Scientist: The target is Mini-ribonuclease 3 from Eubacteriales: MRKVQEVQMENTIENLLTLTAGKMNHKANTYSPLALAYIGDGVYEIFIRTYVMNKGNAPVNKLHKASRELVKASTQAKLYYAIEDILTEEEKAVLRRGRNAKSYSSPKNGDIGDYRHATGVEALIGYLYIDGQVERIKELIDLGLEKMSL

The starting binder is a 94-residue minibinder: QIEFPNGMTVQQFINELPEEVSGLPFDLSEEAFDNSYSDEESKIAQEMIDDNGIFFKISLEDMLVLYKEALKQTDDPRVRRILRALIKILEKRI

The two are predicted to dock like this:
């Protein structure tokens, strides 16, 4: 019989990702950069909303405002530069492949460089998520936000 | 028989092609491509090729074989120009 404490710790983290996403049917390196960014956008948002709520119990409109500032392309582009030097070669390849991918939709008046770098960050997060490296995602986001003084 | 990485189809592999390489005009003819890119543009393209090799876990020689096979299997003029550019860069590298 498994210990209740061990099961609760393991199930807390795994249950959140499994209940929201289920297990992926294919290996991380079989998805296109834009597909990786697609799922990485959602994963990043979960981490950011958790971060924002952990800073304090605030009215929901303030939570939305804070999370929008952290998920927008210009902030993700800064995150790209904040973490790139601490990535493995495999992680750098994923990041750059995502940055270099052509999007079929981009902001009409947005900075295309910011959008592309944000896509790189989201592709890396998607890759790590599918590969089961959830702790690495948290590490990179935490280090990046710290380096950006956030 | 040539197998594409991770069991993907030729079309899935073609969809992994870069849409743009900085400083390389993907819409140019093969003749214009040979005459128009610089050493810095080649370095950027080689970095992108290396990233694909790392991501797919294949050698540059195997990637060259795959691009040539994809070229045989597509009629799309835009895709063919991109593939020819990548093949040329790889052949220069190898």
């Amino acid at each position: 019989m498994r210990k209740v404490q061990e099961v609760q710790m393991e199930n807390t983290i795994e249950n959140l990702l499994t209940l929201t996403a289920g297990k992926m049917n294919h290996k991380a390196n079989t998805y296109s950069p834009l597909a990786l960014a697609y799922i990485g956008d959602g994963v990043y948002e979960i981490f950011i909303r958790t971060y924002v709520m952990n800073k304090g119990n605030a009215p929901v409109n303030k939570l939305h405002k804070a999370s929008r500032e952290l998920v927008k392309a210009s902030t993700q582009a800064k995150l790209y530069y904040a973490i790139e030097d601490i990535l493995t070669e495999e992680e750098k390849a994923v990041l750059r492949r995502g940055r270099n991918a052509k999007s079929y939709s981009s902001p009409k008046n947005g900075d295309i460089g910011d959008y592309r770098h944000a896509t790189g960050v989201e592709a890396l997060i998607g890759y790590l998520y599918i590969d089961g490296q959830v702790e690495r995602i948290k590490e990179l986001i935490d280090l990046g936000l710290e380096k950006m003084s956030l | 028989q040539i197998e594409f990485p991770n069991g993907m189809t030729v079309q899935q592999f073609i969809n992994e092609l870069p849409e743009e390489v900085s400083g390389l005009p993907f819409d140019l003819s093969e003749e214009a491509f040979d005459n128009s890119y610089s050493d810095e543009e080649s370095k950027i393209a080689q970095e992108m090729i290396d990233d694909n090799g790392i991501f797919f876990k294949i050698s540059l020689e195997d990637m060259l074989v795959l691009y040539k096979e994809a070229l045989k299997q597509t009629d799309d003029p835009r895709v063919r120009r991109i593939l020819r550019a990548l093949i040329k860069i790889l052949e220069k590298r190898i």

Where do they meet?

Colleague: On target helices bearing Glu90, Ala93, Val94, Arg96 and Arg97, and on loops around Asn29 and Lys102. The binder uses mainly its first two helices. All structures here are computed, and every binding outcome is a prediction from a modelled interface, not a measurement.

Scientist: The first design makes S42K and I44A in binder helix 2, where neither Ser42 nor Ile44 steadily touches the target. What happens?

Colleague: The modelled interface improves, and this becomes the parent sequence, the best so far and the basis for further edits. Lys42 and Ala44 make no steady contact either, so contacts don't explain the gain.

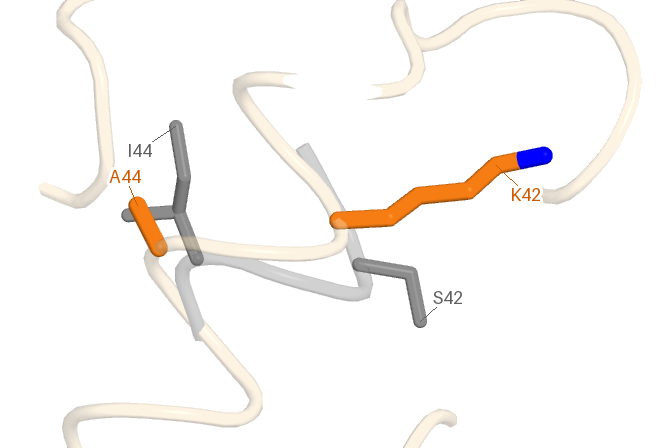
S42K and I44A, with old side chains gray and new ones orange; target residues, blue in close-ups, are too distant to appear. The close-ups each come from a single predicted structure, whose polar contacts are dashed; a bond that most other predictions lack is treated as absent in the text.

Scientist: What about D51Q with R78D? Binder Asp51 lies against target Ala93, Arg96 and Arg97, forming a salt bridge with Arg96. Binder Arg78, in helix 4, sits near the like-charged target Lys102.

Colleague: It scores far below the parent sequence, with no reliable pose. Losing the salt bridge may outweigh any relief of repulsion, but the edits can't be separated.

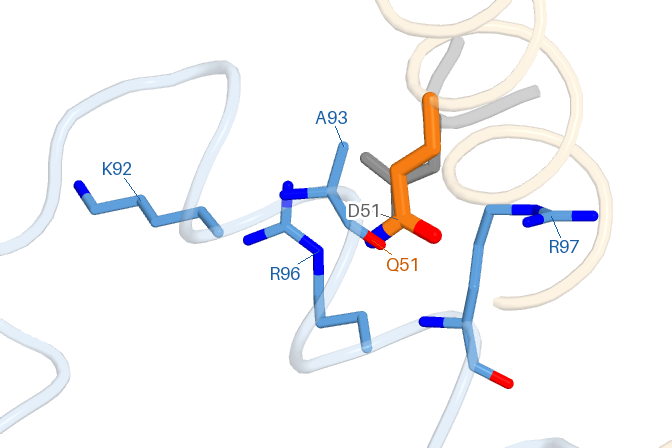
D51Q beside target Lys92, Ala93, Arg96 and Arg97.

Scientist: And E47K with I54L, both in helix 2? Binder Glu47 pairs with target Arg96 and Arg99, while Ile54 rests on target Glu90 and Ala93.

Colleague: The predicted effect is strongly negative, and the binder's placement is uncertain. Lysine would face positive arginines, and leucine's different branching could also spoil the fit.

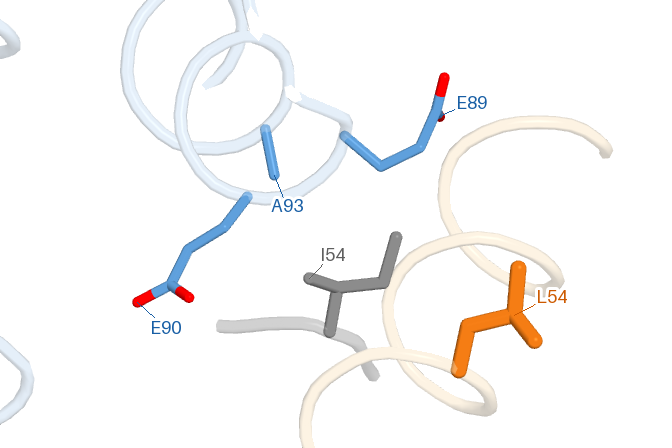
I54L beside target Glu89, Glu90 and Ala93.

Scientist: How about F56L alone? Binder Phe56, in helix 2, only grazes target Arg97.

Colleague: Predicted binding is weaker, with no dependable pose. So faint a contact hardly explains that; perhaps the ring supports the binder's own fold.

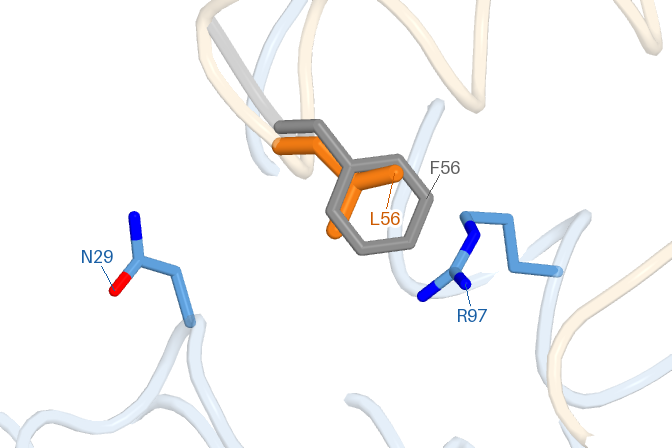
F56L near target Asn29 and Arg97.

Scientist: Take D51E with I54V. Binder Asp51 bridges to target Arg96, and Ile54 covers target Glu90 and Ala93.

Colleague: The modelled interface deteriorates sharply, leaving no trustworthy pose. The charge is kept, but one side chain lengthens and the other shrinks, and either could upset a close fit.

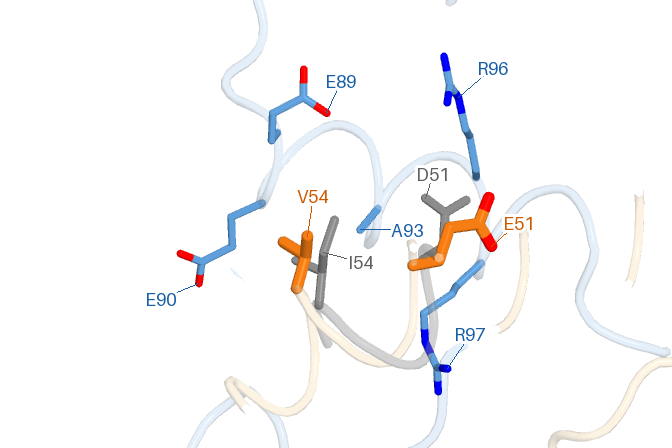
D51E and I54V with target Glu89, Glu90, Ala93, Arg96 and Arg97.

Scientist: What of E19D with F55Q? Binder Glu19, in helix 1, contacts target Lys102. Phe55, in helix 2, nestles among target Asn29, Leu36, Val94, Arg97 and Tyr127.

Colleague: The pair is predicted to be highly deleterious, and no clear pose emerges. Polar glutamine probably suits that partly hydrophobic pocket poorly, though the shorter acid at 19 may contribute.

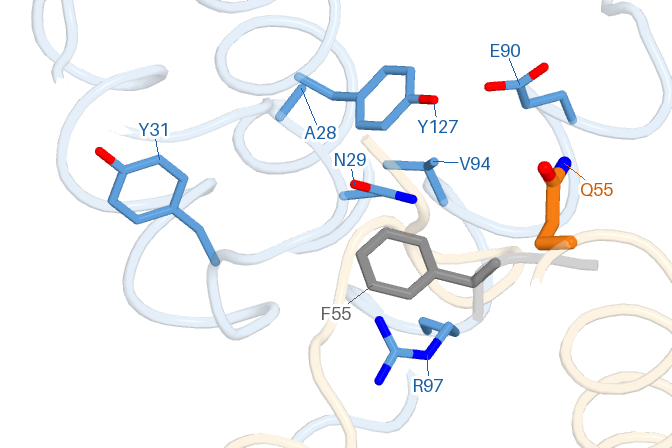
F55Q among target residues including Asn29, Val94, Arg97 and Tyr127.

Scientist: And N6Q with D51Y? Binder Asn6, in a loop, hydrogen-bonds to the backbone of target Asn29 and touches Thr30. Asp51 has its salt bridge to target Arg96.

Colleague: This scores far below the parent sequence, without a credible pose. Tyrosine trades charge for bulk, and glutamine might overreach the hydrogen bond. Either could be responsible.

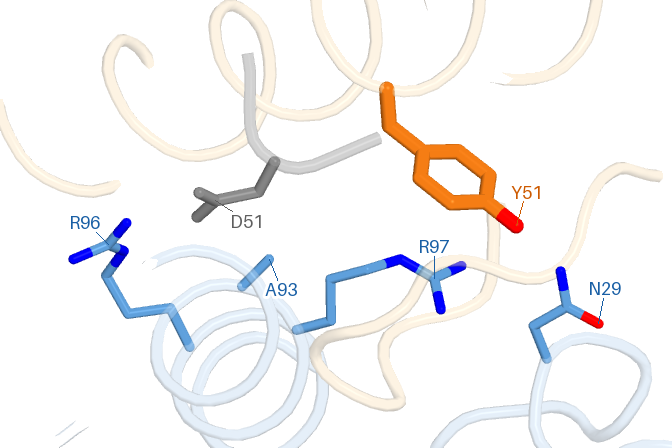
D51Y with target Asn29, Ala93, Arg96 and Arg97.

Scientist: Next is E47Y with F55L. Binder Glu47 pairs with target Arg96 and Arg99, and Phe55 fills the pocket by target Val94 and Tyr127.

Colleague: Predicted binding is much weaker, and the pose is unresolved. Losing an acid beside arginines and putting a smaller side chain in the pocket are both plausible causes.

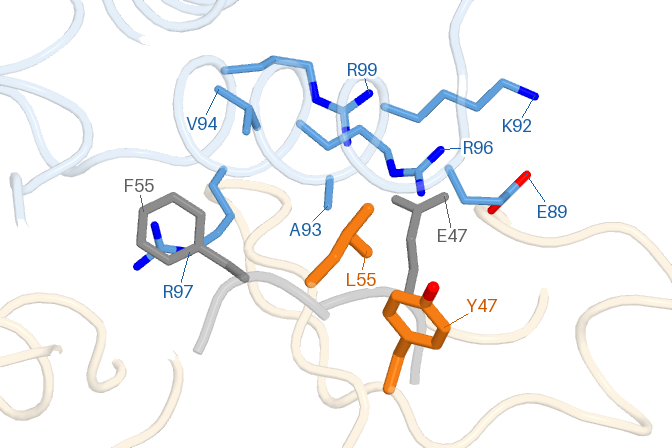
E47Y and F55L with target residues including Val94, Arg96, Arg97 and Arg99.

Scientist: What does E47D do alone, given binder Glu47's salt bridges to target Arg96 and Arg99?

Colleague: It has a large negative predicted effect, with no reliable placement. Aspartate keeps the charge but is one carbon shorter, so reach seems to matter too.

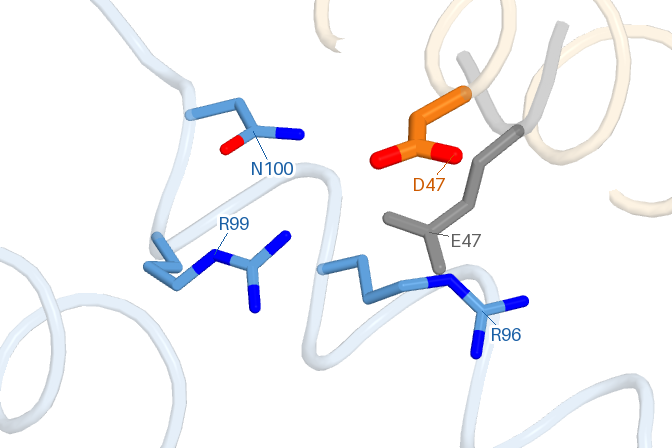
E47D beside target Arg96, Arg99 and Asn100.

Scientist: And E16Q? Binder Glu16, in helix 1, touches target Ser32 and forms a salt bridge with Arg97.

Colleague: It scores above the parent sequence and replaces it. The pose shifts: Gln16 stays against target Ser32 and hydrogen-bonds to the backbone of Thr30. Binder Glu19 leaves target Lys102 for Ser32 and Leu34, and binder Asn6 settles against target Asn29. An amide can donate a hydrogen bond where a carboxylate cannot, which may favor this arrangement.

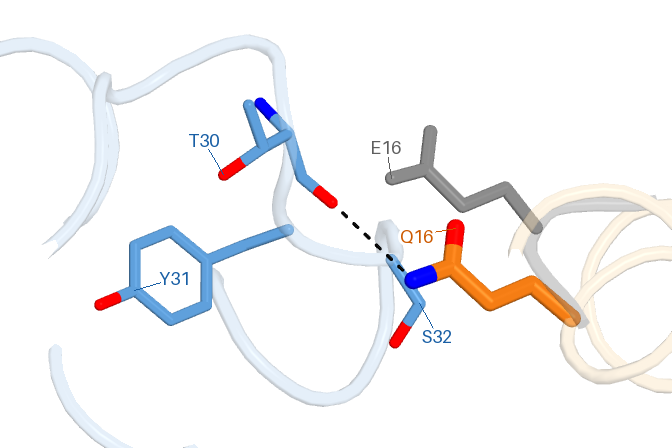
E16Q with target Thr30, Tyr31 and Ser32, the earlier binder overlaid on the new pose.

Scientist: What about F33E with L66I? Binder Phe33 is in a loop and Leu66 in helix 3, neither in steady contact with the target.

Colleague: They are predicted to be beneficial, and both join the parent sequence. The new residues also lack steady contacts. Binder Asn6 gains a hydrogen bond to target Asn29, while binder Glu47 loses its bridge to target Arg96. The effect is presumably indirect, and neither edit can be credited alone.

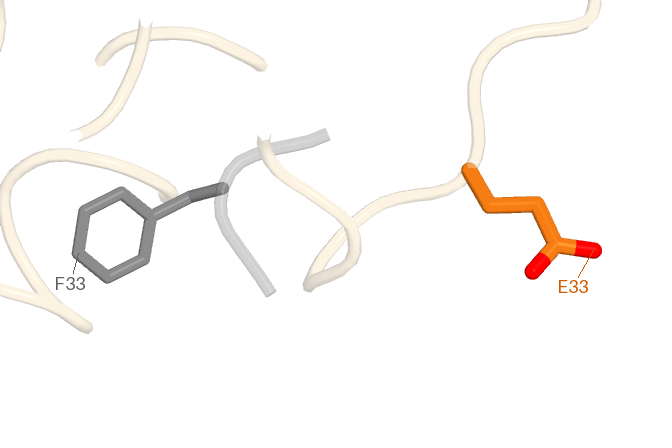
F33E, with no target residue close enough to draw.

Scientist: Now D51E by itself. Binder Asp51 still contacts target Ala93, Arg96 and Arg97, bridging to Arg96.

Colleague: The modelled interface deteriorates greatly. Glu51 keeps the salt bridge and touches Ala93, but loses contact with Arg97. Aspartate's compactness apparently matters, which fits every replacement tried here being larger.

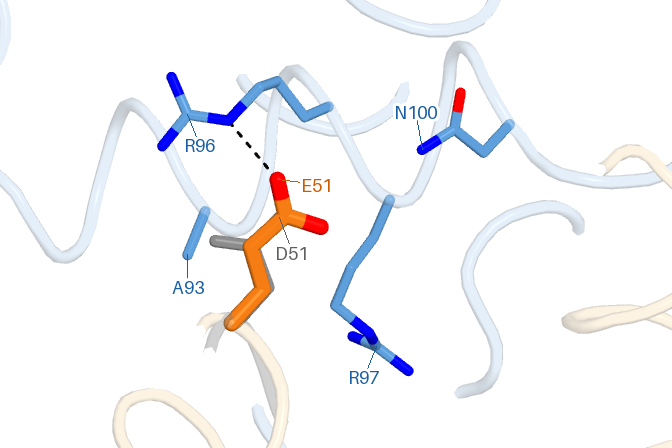
D51E with target Ala93, Arg96, Arg97 and Asn100.

Scientist: And E19K? Binder Glu19 now hydrogen-bonds to target Ser32 and the backbone of Leu34, also resting on Leu34.

Colleague: Predicted binding is far weaker. Lys19 instead touches target Tyr104 and makes a backbone hydrogen bond with Lys102. Binder Asn6, Met8 and Gln16 lose contacts with target Asn29 and Thr30. Lysine's side chain cannot accept hydrogen bonds, so the edit probably loosens this whole edge.

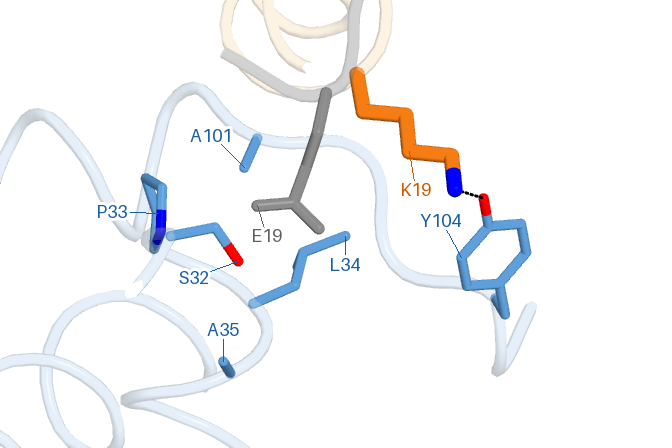
E19K with target residues including Ser32, Leu34 and Tyr104.

Scientist: What about F55D? Binder Phe55 lies among target Asn29, Leu36, Val94, Arg97 and Tyr127, its backbone hydrogen-bonding to Asn29.

Colleague: It is predicted to be severely deleterious, with no convincing pose. Even with Arg97 nearby, a small charged group likely leaves the pocket unfilled and is costly to bury.

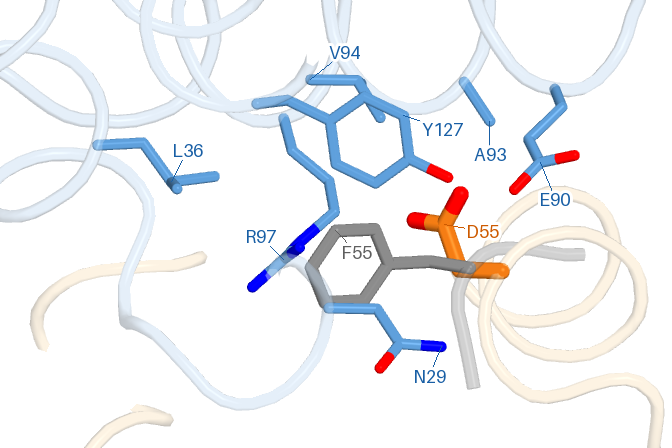
F55D among target residues including Leu36, Val94, Arg97 and Tyr127.

Scientist: And F55M, replacing that same ring in the same pocket?

Colleague: It scores far below the parent sequence. Met55 keeps most contacts and adds target Ala93, but misses Leu36. Binder Met8 leaves target Thr30, and binder Asp51 no longer rests against target Arg96. Hydrophobicity alone seems insufficient; the pocket probably prefers a broad, rigid ring.

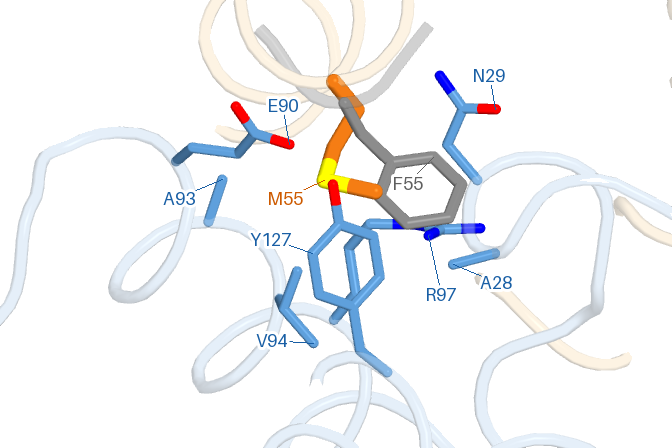
F55M among target residues including Asn29, Ala93, Val94 and Tyr127.

Scientist: What about L24A with K57E, both in binder loops? Leu24 touches target Asn100, and Lys57 forms a salt bridge with target Glu90.

Colleague: The predicted effect is very negative. Ala24 still touches Asn100 and adds a backbone hydrogen bond, but Glu57 loses the bridge and just brushes target Asn29. Binder Met8 also leaves target Thr30. Repulsion from Glu90 is a likely cause, though the smaller residue at 24 may share responsibility.

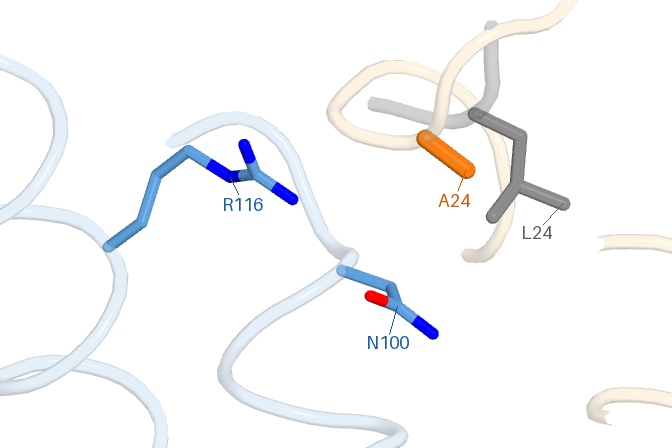
L24A with target Asn100 and Arg116.

Scientist: Which design is best overall?

Colleague: The one carrying S42K, I44A, E16Q, F33E and L66I. It scores far above the start, with a confidently modelled interface: QIEFPNGMTVQQFINQLPEEVSGLPFDLSEEAEDNSYSDEEKKAAQEMIDDNGIFFKISLEDMLVIYKEALKQTDDPRVRRILRALIKILEKRI

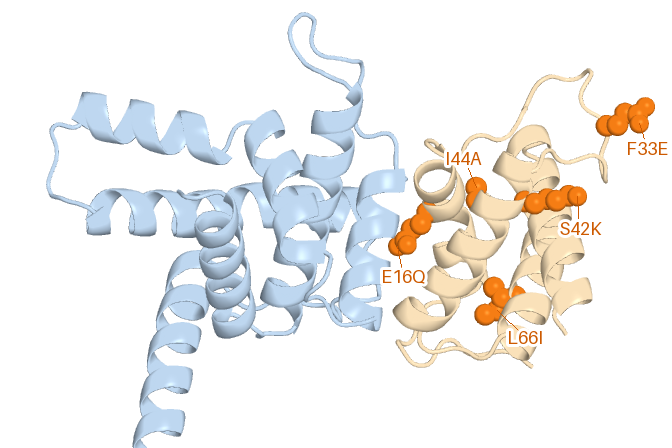
The final complex, target pale blue and binder pale orange, with changed side chains as orange spheres.

Scientist: So what does this target want from a binder?

Colleague: In binder helix 2, the predictions favor aromatic Phe55 in the pocket lined by target Leu36, Val94 and Tyr127, and acids of particular lengths: short Asp51 against target Arg96, and longer Glu47 reaching target Arg99. Binder Asn52 hydrogen-bonds to target Arg97, while Ile54 and positive Lys57 meet target Glu90, though these are never tested singly.

Along the target's stretch from Asn29 to Leu34, they favor hydrogen-bonding side chains: neutral Gln16 and acidic Glu19, supported by Asn6. They disfavor lysine at binder position 19, shrinking Phe56, replacing the ring at 55, and swapping aspartate and glutamate at 47 or 51, where keeping the charge is not enough.